# Supplementary Note: Minibinder Edits at a Helix–Strand Site on a Cystatin-like Inhibitor

The target is leukocyte cysteine proteinase inhibitor 1-like from *Hemitrygon akajei*, a stingray member of the cystatin family. Its site poses a mixed problem. A helix offers nonpolar side chains interspersed with charged ones, while a neighboring strand offers backbone groups that need hydrogen-bonding partners. A binder must cover the nonpolar parts without stranding polar groups or setting like charges together.

Structures and binding outcomes here are all computed; they express predicted interface quality, and no experiment supports them.

Target sequence: MEANRTPIWSDPKEADASVQMIADKVRDVVEKMIRATVAIYRANIYRKQDHPDMTGTMYLIKVDIGVPTNYLHMEVYVPHDSESSESILLSVVENYKSKDTLDSLV

Starting 65-residue minibinder: MKKSNKFAVLTLKPKKGEKRIYFAVDLKNFPEEVAKKIARIVKKIAEEIKKEFPDIEAEYRVIEL

Backbone model:
């Protein structure tokens, strides 16, 4: 029995419609947090972390907001209980460039 | 009509860095008294970070949608 199970982030993948929907659900609070209303809000690349012991899936999403020096990296939790279809925003980090590596804060 | 959702938000910015980091606690699913206590804890975290780490700007906000 493994004594030290750490969930592992998937390799980066291009975002699809489902990841865009996850990002869209938190758009309003993200705009208020960064104090900006954005014309562009497009999920670009994502990674996910899923593990049998987790109650949901953690998403790490790079979001293009139309500013080359300000891509967002967002951590969003999506509970396995799909009845609510919730996206729970945990963190946002500003001022990434398009090519910056998509890494978690910790 | 949009629901009133509140978030306790901790913003951190190292003075010698470019990145601005936002942590959010969605208070929507907690009873009002619990939500108030959680928000107070987040505010205290911001205050303690300011004191312990002078090179980190820390801000506490409540955001309501």
């Amino acid at each position: 029995m493994e004594a030290n199970r750490t969930p592992i982030w998937s390799d980066p993948k291009e975002a699809d419609a489902s990841v865009q929907m996850i990002a869209d659900k938190v758009r309003d609070v993200v705009e208020k947090m960064i104090r900006a209303t954005v014309a562009i809000y497009r999920a670009n690349i994502y990674r996910k972390q899923d593990h049998p012991d987790m109650t949901g899936t953690m998403y790490l999403i790079k979001v293009d907001i139309g500013v080359p020096t300000n891509y967002l990296h967002m951590e969003v939790y999506v509970p396995h209980d799909s009845e609510s279809s919730e996206s729970i925003l945990l963190s946002v980090v500003e001022n990434y460039k398009s090519k910056d590596t998509l890494d978690s804060l910790v | 009509m949009k629901k009133s959702n509140k978030f306790a938000v901790l913003t951190l910015k190292p003075k010698k860095g470019e990145k601005r980091i936002y942590f959010a606690v969605d208070l929507k699913n907690f009873p009002e008294e619990v939500a108030k206590k959680i928000a107070r804890i987040v505010k205290k975290i911001a205050e303690e970070i300011k004191k312990e780490f002078p090179d980190i700007e820390a801000e506490y906000r409540v955001i309501e949608l």

In the starting model, the binder's F7, V9, I63 and L65 lie over the target's helix, around V29, K32 and M33. The binder's R20, Y22 and A24 pair through their backbones with the target's E94, V92 and L90. Each variant below is compared with the working design, meaning the best so far, and replaces it only if predicted to bind better. Otherwise its edits are dropped.

## E18D/E64K

The first variant shortens one acidic loop residue and reverses a charge on the binder's third strand. E18 makes a backbone hydrogen bond to the target's N95; E64 only grazes the target's K32. Together the edits are predicted to improve binding, and both are carried forward. D18 keeps the backbone bond and K64 still just grazes K32, so the contacts do not explain the gain.

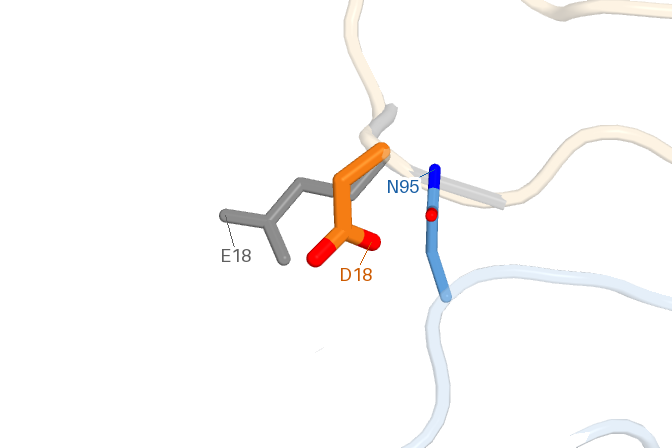
Close-up of E18D beside the target's N95, with the old side chain gray, the new one orange and the target residue blue. Here and below, any dashes link polar atoms that lie close in one sampled model; the description keeps to bonds found in a majority of the models.

## A24P/R61M

A24, on the binder's second strand, touches the target's M33 and pairs with L90 through its backbone. R61, on the third, hydrogen-bonds through its side chain to the backbone of the target's K32 and M33, and lies against M33 and R35, whose positive charge it shares. This variant is predicted to leave binding about unchanged, so the working design stays. P24 loses the backbone pairing but reaches the target's L89 and L90 as well as M33; M61 keeps only M33. Added nonpolar contact may offset the lost hydrogen bonds.

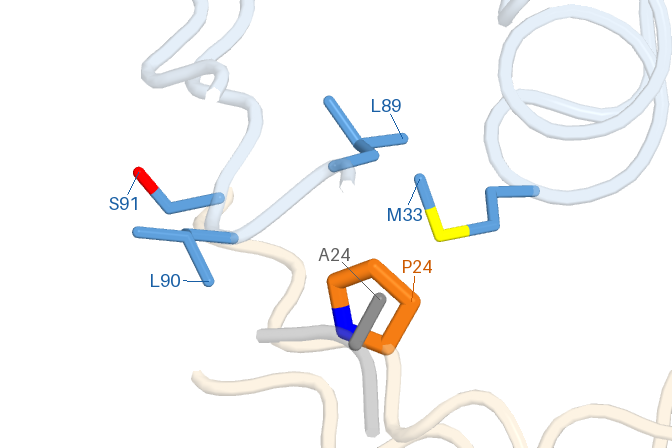
Close-up of A24P with the target's M33, L89, L90 and S91.

## F7W/D18S/K19I

F7 covers the target's V29 from the binder's first strand. In the loop, D18 holds its backbone bond to N95, while K19 lies along the target's V93, N95 and Y96 and hydrogen-bonds through its side chain to N95's backbone. The three edits together are predicted to impair binding severely. The model gives no reliable placement for this variant, so its contacts cannot be read. One plausible factor is that isoleucine cannot replace lysine's polar bond.

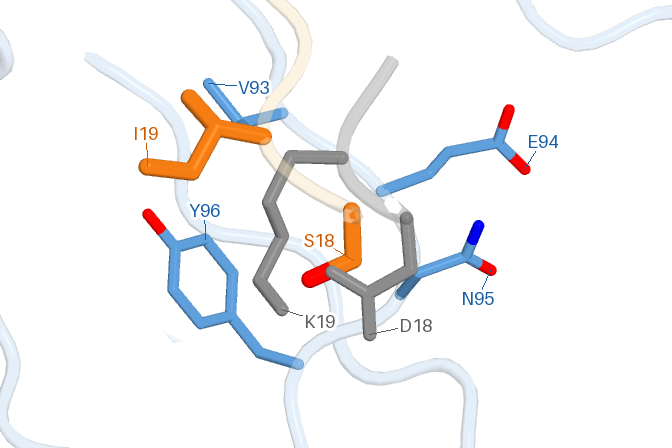
K19I and D18S laid onto the earlier design's pose, near the target's V93, E94, N95 and Y96.

## K19R/K28M/K64R

Two of these edits keep a positive charge; the third removes one. K19 makes the loop contacts just described, K28 forms a salt bridge with the target's E86, and K64 grazes K32. Binding is predicted to diminish sharply. R19 still meets V93 and Y96, keeps the bond to N95's backbone and adds a salt bridge with the target's D100. M28, however, has no steady contact, and R64 merely grazes K32. Losing the charge opposite E86 is a likely contributor, though the edits are not separated.

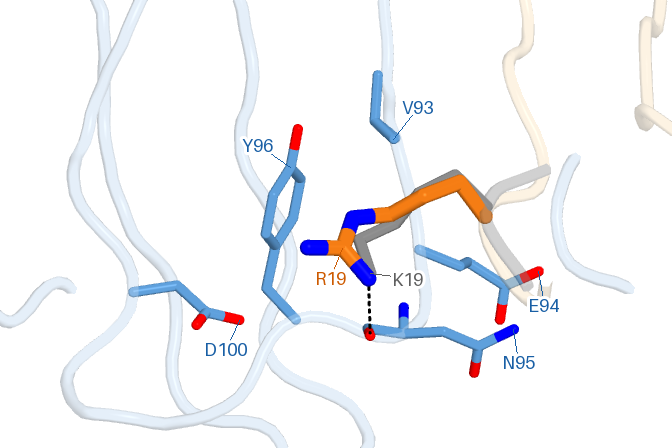
Close-up of K19R with the target's V93, E94, N95, Y96 and D100.

## F23Y/K28Y/L65K

F23 lies against the target's S91 and L105, K28 pairs with E86, and L65 covers D28, V29 and K32 at the binder's end. Changing all three is predicted to impair binding. Y23 retains both of its predecessor's contacts, but Y28 only brushes E86 and K65 only brushes K32. K64 gains a backbone hydrogen bond to K32. The uncharged tyrosine at 28 and the charged lysine at 65 probably suit their surroundings less well than the residues they replace.

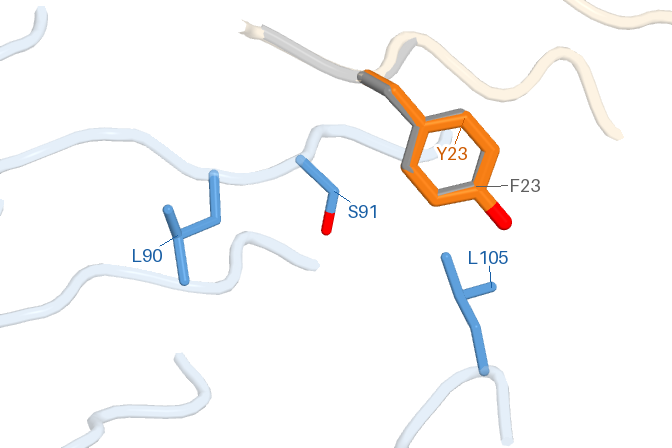
Close-up of F23Y with the target's L90, S91 and L105.

## D18Y/Y22W/F23I

Y22 sits mid-strand in the binder, touching the target's M33, I34, V92 and E94; it also pairs with V92 through its backbone and hydrogen-bonds to E94. Here it becomes tryptophan, while D18, bonded to N95, becomes tyrosine and F23, against S91 and L105, becomes isoleucine. The variant is predicted to diminish binding by a large margin. With no dependable pose, the new contacts are unknown. Tryptophan's greater bulk may fit poorly, but any of the edits could be responsible.

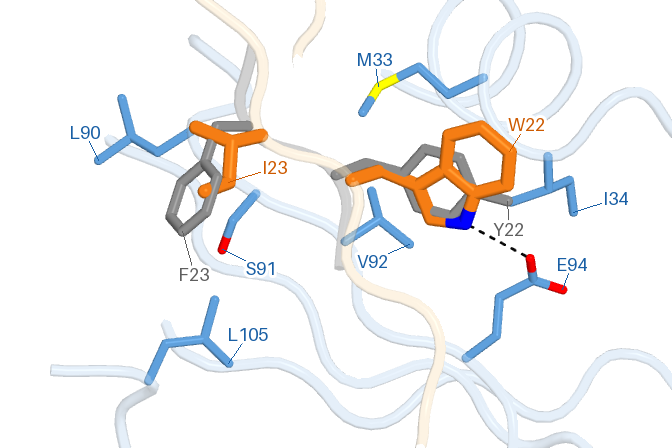
Close-up of Y22W and F23I around the target's M33, I34, V92, E94, S91 and L105.

## F7S/N29R

This variant replaces F7, the cover over the target's V29, with a small polar residue, and gives loop residue N29, which grazes E86, a long positive side chain. It is predicted to impair binding. R29 does form a salt bridge with E86 and reaches the target's I88, but S7 makes no steady contact. Serine is probably too small and polar to replace phenylalanine over V29, and the new charge pair does not make up the difference.

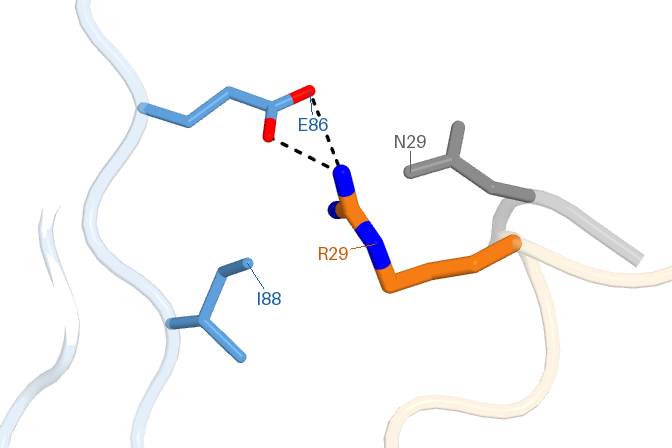
Close-up of N29R with the target's E86 and I88.

## D18G/K19S

Both edits trim the binder's loop beside the target's N95, where D18 contributes a backbone hydrogen bond and K19 contributes packing on V93, N95 and Y96 plus a side-chain bond to N95's backbone. Predicted binding diminishes. G18 now just skims N95, and S19 bonds instead to the backbone of the target's E94, without the former packing. Serine is likely too short to span the surface that lysine covers.

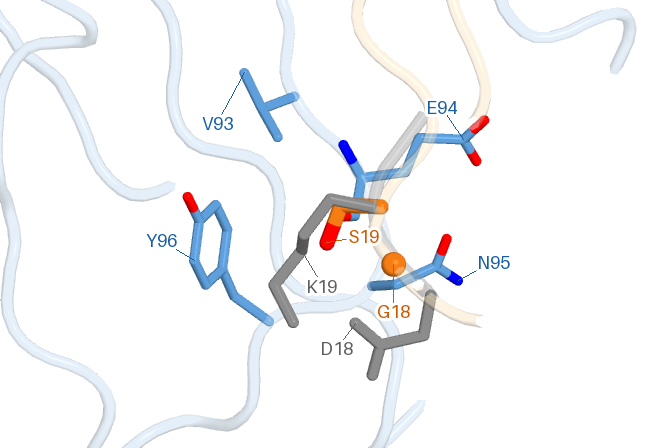
Close-up of K19S and D18G with the target's V93, E94, N95 and Y96.

## Y22W/A24L

Two neighboring contacts on the binder's second strand grow larger: Y22, with its packing and its hydrogen bonds to V92 and E94, and A24, which touches M33 and pairs with L90. The result is predicted to be much weaker binding. No trustworthy arrangement emerges from the model. Added bulk at both positions may crowd the interface, though this variant cannot assign the loss to either.

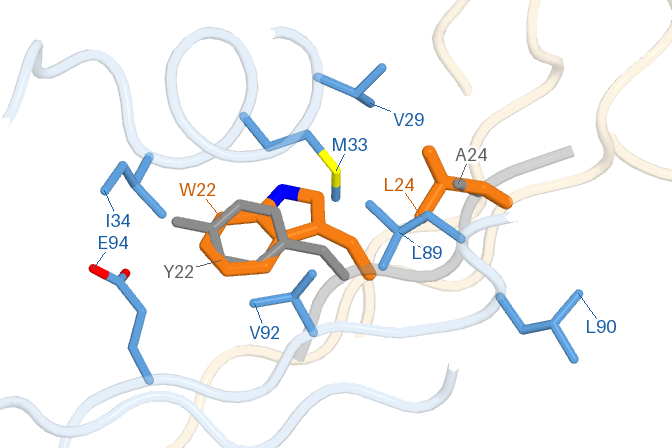
Close-up of Y22W and A24L with the target's V29, M33, I34, L89, L90, V92 and E94.

## V9A/Y22W/K64F

V9 presses on the target's M33 from the binder's first strand. It is trimmed to alanine, Y22 is again replaced by tryptophan, and K64, at the edge near K32, becomes phenylalanine. Together they are predicted to impair binding severely. The pose is too uncertain to show what replaces the old contacts. Alanine offers less nonpolar surface to M33, which may add to any cost at Y22.

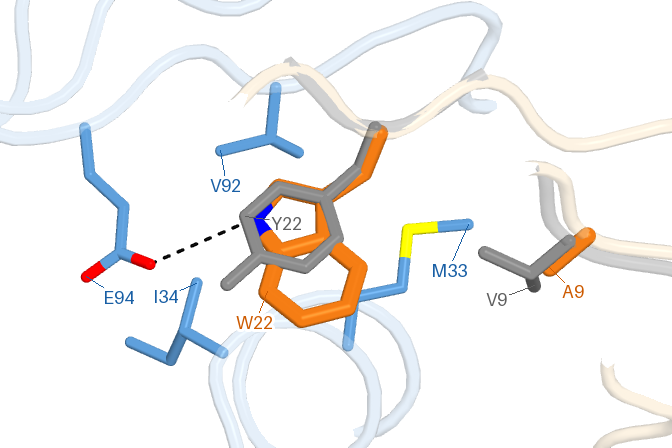
Close-up of Y22W and V9A with the target's M33, I34, V92 and E94.

## V9E/D18T

V9 against M33 now becomes an acid, while D18, whose backbone bonds to N95, becomes threonine. Binding is predicted to drop heavily. T18 keeps the backbone bond, and E9 still touches M33, but R61 loses its packing on M33. A negative charge against a nonpolar methionine is the likelier problem, an inference supported by the intact bond at 18.

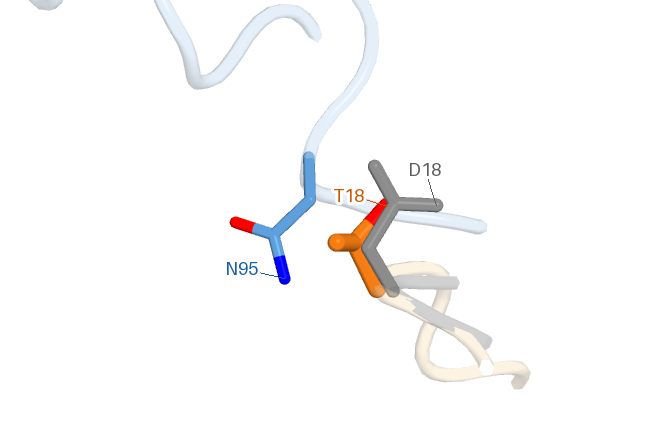
Close-up of D18T beside the target's N95.

## Y22W/L65V

Tryptophan at Y22, the residue that bridges M33, I34, V92 and E94, is combined with a modest trim of L65, which lies over D28, V29 and K32. The pair is predicted to diminish binding greatly. Its contacts cannot be read with confidence. Since valine remains nonpolar, the tryptophan is the stronger suspect, but the two are not separated.

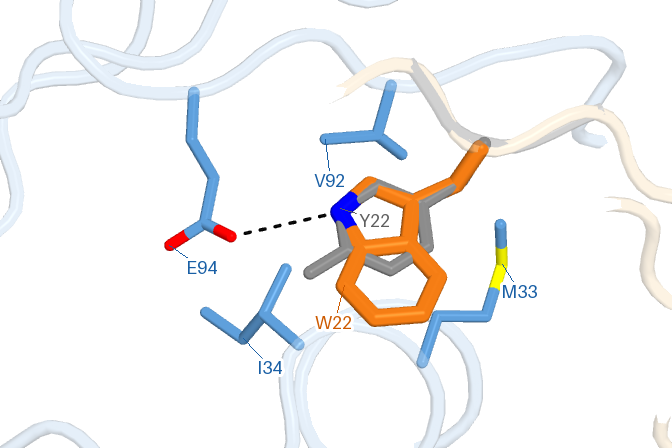
Close-up of Y22W with the target's M33, I34, V92 and E94.

## F23K/L65E

Two nonpolar contacts become charged: F23, on S91 and L105, and L65, on D28, V29 and K32. This variant is predicted to impair binding. K23 keeps S91 but loses L105; E65 still meets V29 but sits near the like-charged D28. K64 gains a backbone bond to K32, while A24 and R61 lose M33. Charge probably serves these nonpolar patches poorly.

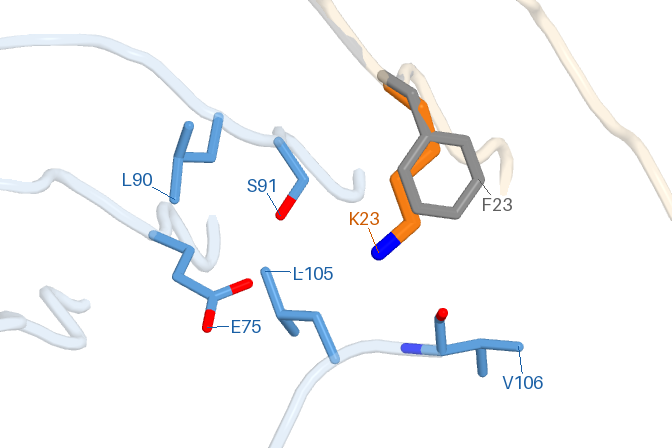
Close-up of F23K with the target's L90, S91, L105, E75 and V106.

## K19S/Y22A

K19, packed along V93, N95 and Y96, is cut to serine, and Y22, with its broad contacts and its bond to E94, is cut to alanine. Predicted binding falls steeply. The model does not settle on a pose. Alanine has neither tyrosine's aromatic ring nor its hydroxyl, so it probably cannot replace that residue's packing or polar contact.

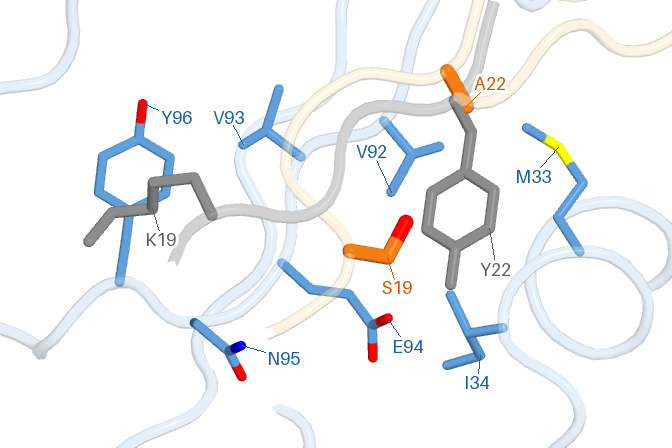
Y22A and K19S laid onto the earlier design's pose, near the target's M33, I34, V92, V93, E94, N95 and Y96.

## F7E/D26E/K28F

F7 over V29 becomes acidic, D26, which has no steady target contact, gains length, and K28, paired with E86, becomes aromatic. The combination is predicted to weaken binding severely. Its new contacts remain unresolved. Exchanging nonpolar for charged at 7 and charged for nonpolar at 28 plausibly mismatches both neighborhoods.

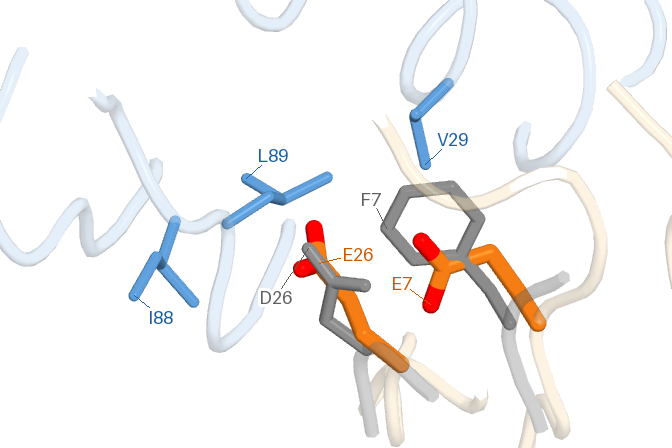
Close-up of F7E and D26E with the target's V29, I88 and L89.

## A24P/D55G/I63V

Proline returns at A24, which touches M33 and pairs with L90. D55, in a loop without steady target contact, becomes glycine, and I63, on K32 and M33, becomes valine. Together they are predicted to boost binding, and all three enter the working design. P24 meets M33 and L89 but gives up the backbone pairing; V63 keeps only K32, G55 remains without contact, and L65 loses K32. These contacts do not account for the gain, nor is any edit isolated.

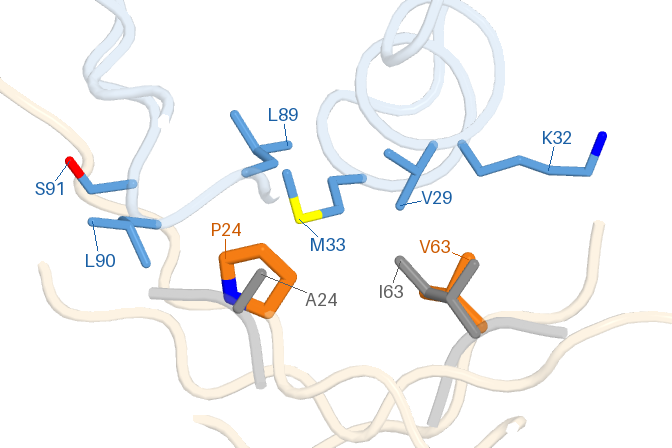
Close-up of A24P and I63V with the target's V29, K32, M33, L89, L90 and S91.

## The final design

This last working design is the overall best, carrying E18D, E64K, A24P, D55G and I63V, and it is predicted to bind better than the start.

Final sequence: MKKSNKFAVLTLKPKKGDKRIYFPVDLKNFPEEVAKKIARIVKKIAEEIKKEFPGIEAEYRVVKL

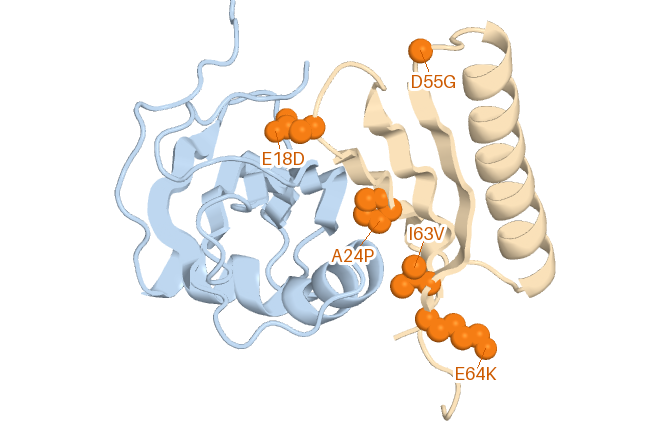
The whole final complex, with the target pale blue, the binder pale orange and the side chains that differ from the start shown as orange spheres.

## What this target wants from a binder

The predictions favor nonpolar side chains at binder positions 7 and 9, facing the target's V29 and M33, and at 23 and 65, facing L105 and V29. Polar or charged replacements there appear only in weakened variants, although F23Y keeps its contacts.

Tyrosine is favored at 22, where it combines packing with a bond to E94. Every variant with tryptophan or alanine there is predicted to bind far worse, always alongside other edits.

In the loops, the predictions favor a long, positive side chain at 19 to reach N95, and a positive one at 28 to meet E86. Arginine at 19 keeps most contacts, so its own effect stays uncertain. Position 18 works through its backbone: glutamate, aspartate and threonine all keep the bond to N95, while glycine nearly loses it.

Positions 24 and 63 accept proline and valine in the best design, and methionine at 61 appears in a variant that holds level. What to avoid is charge against V29 or M33, lost positive charge near E86, and replacement of Y22.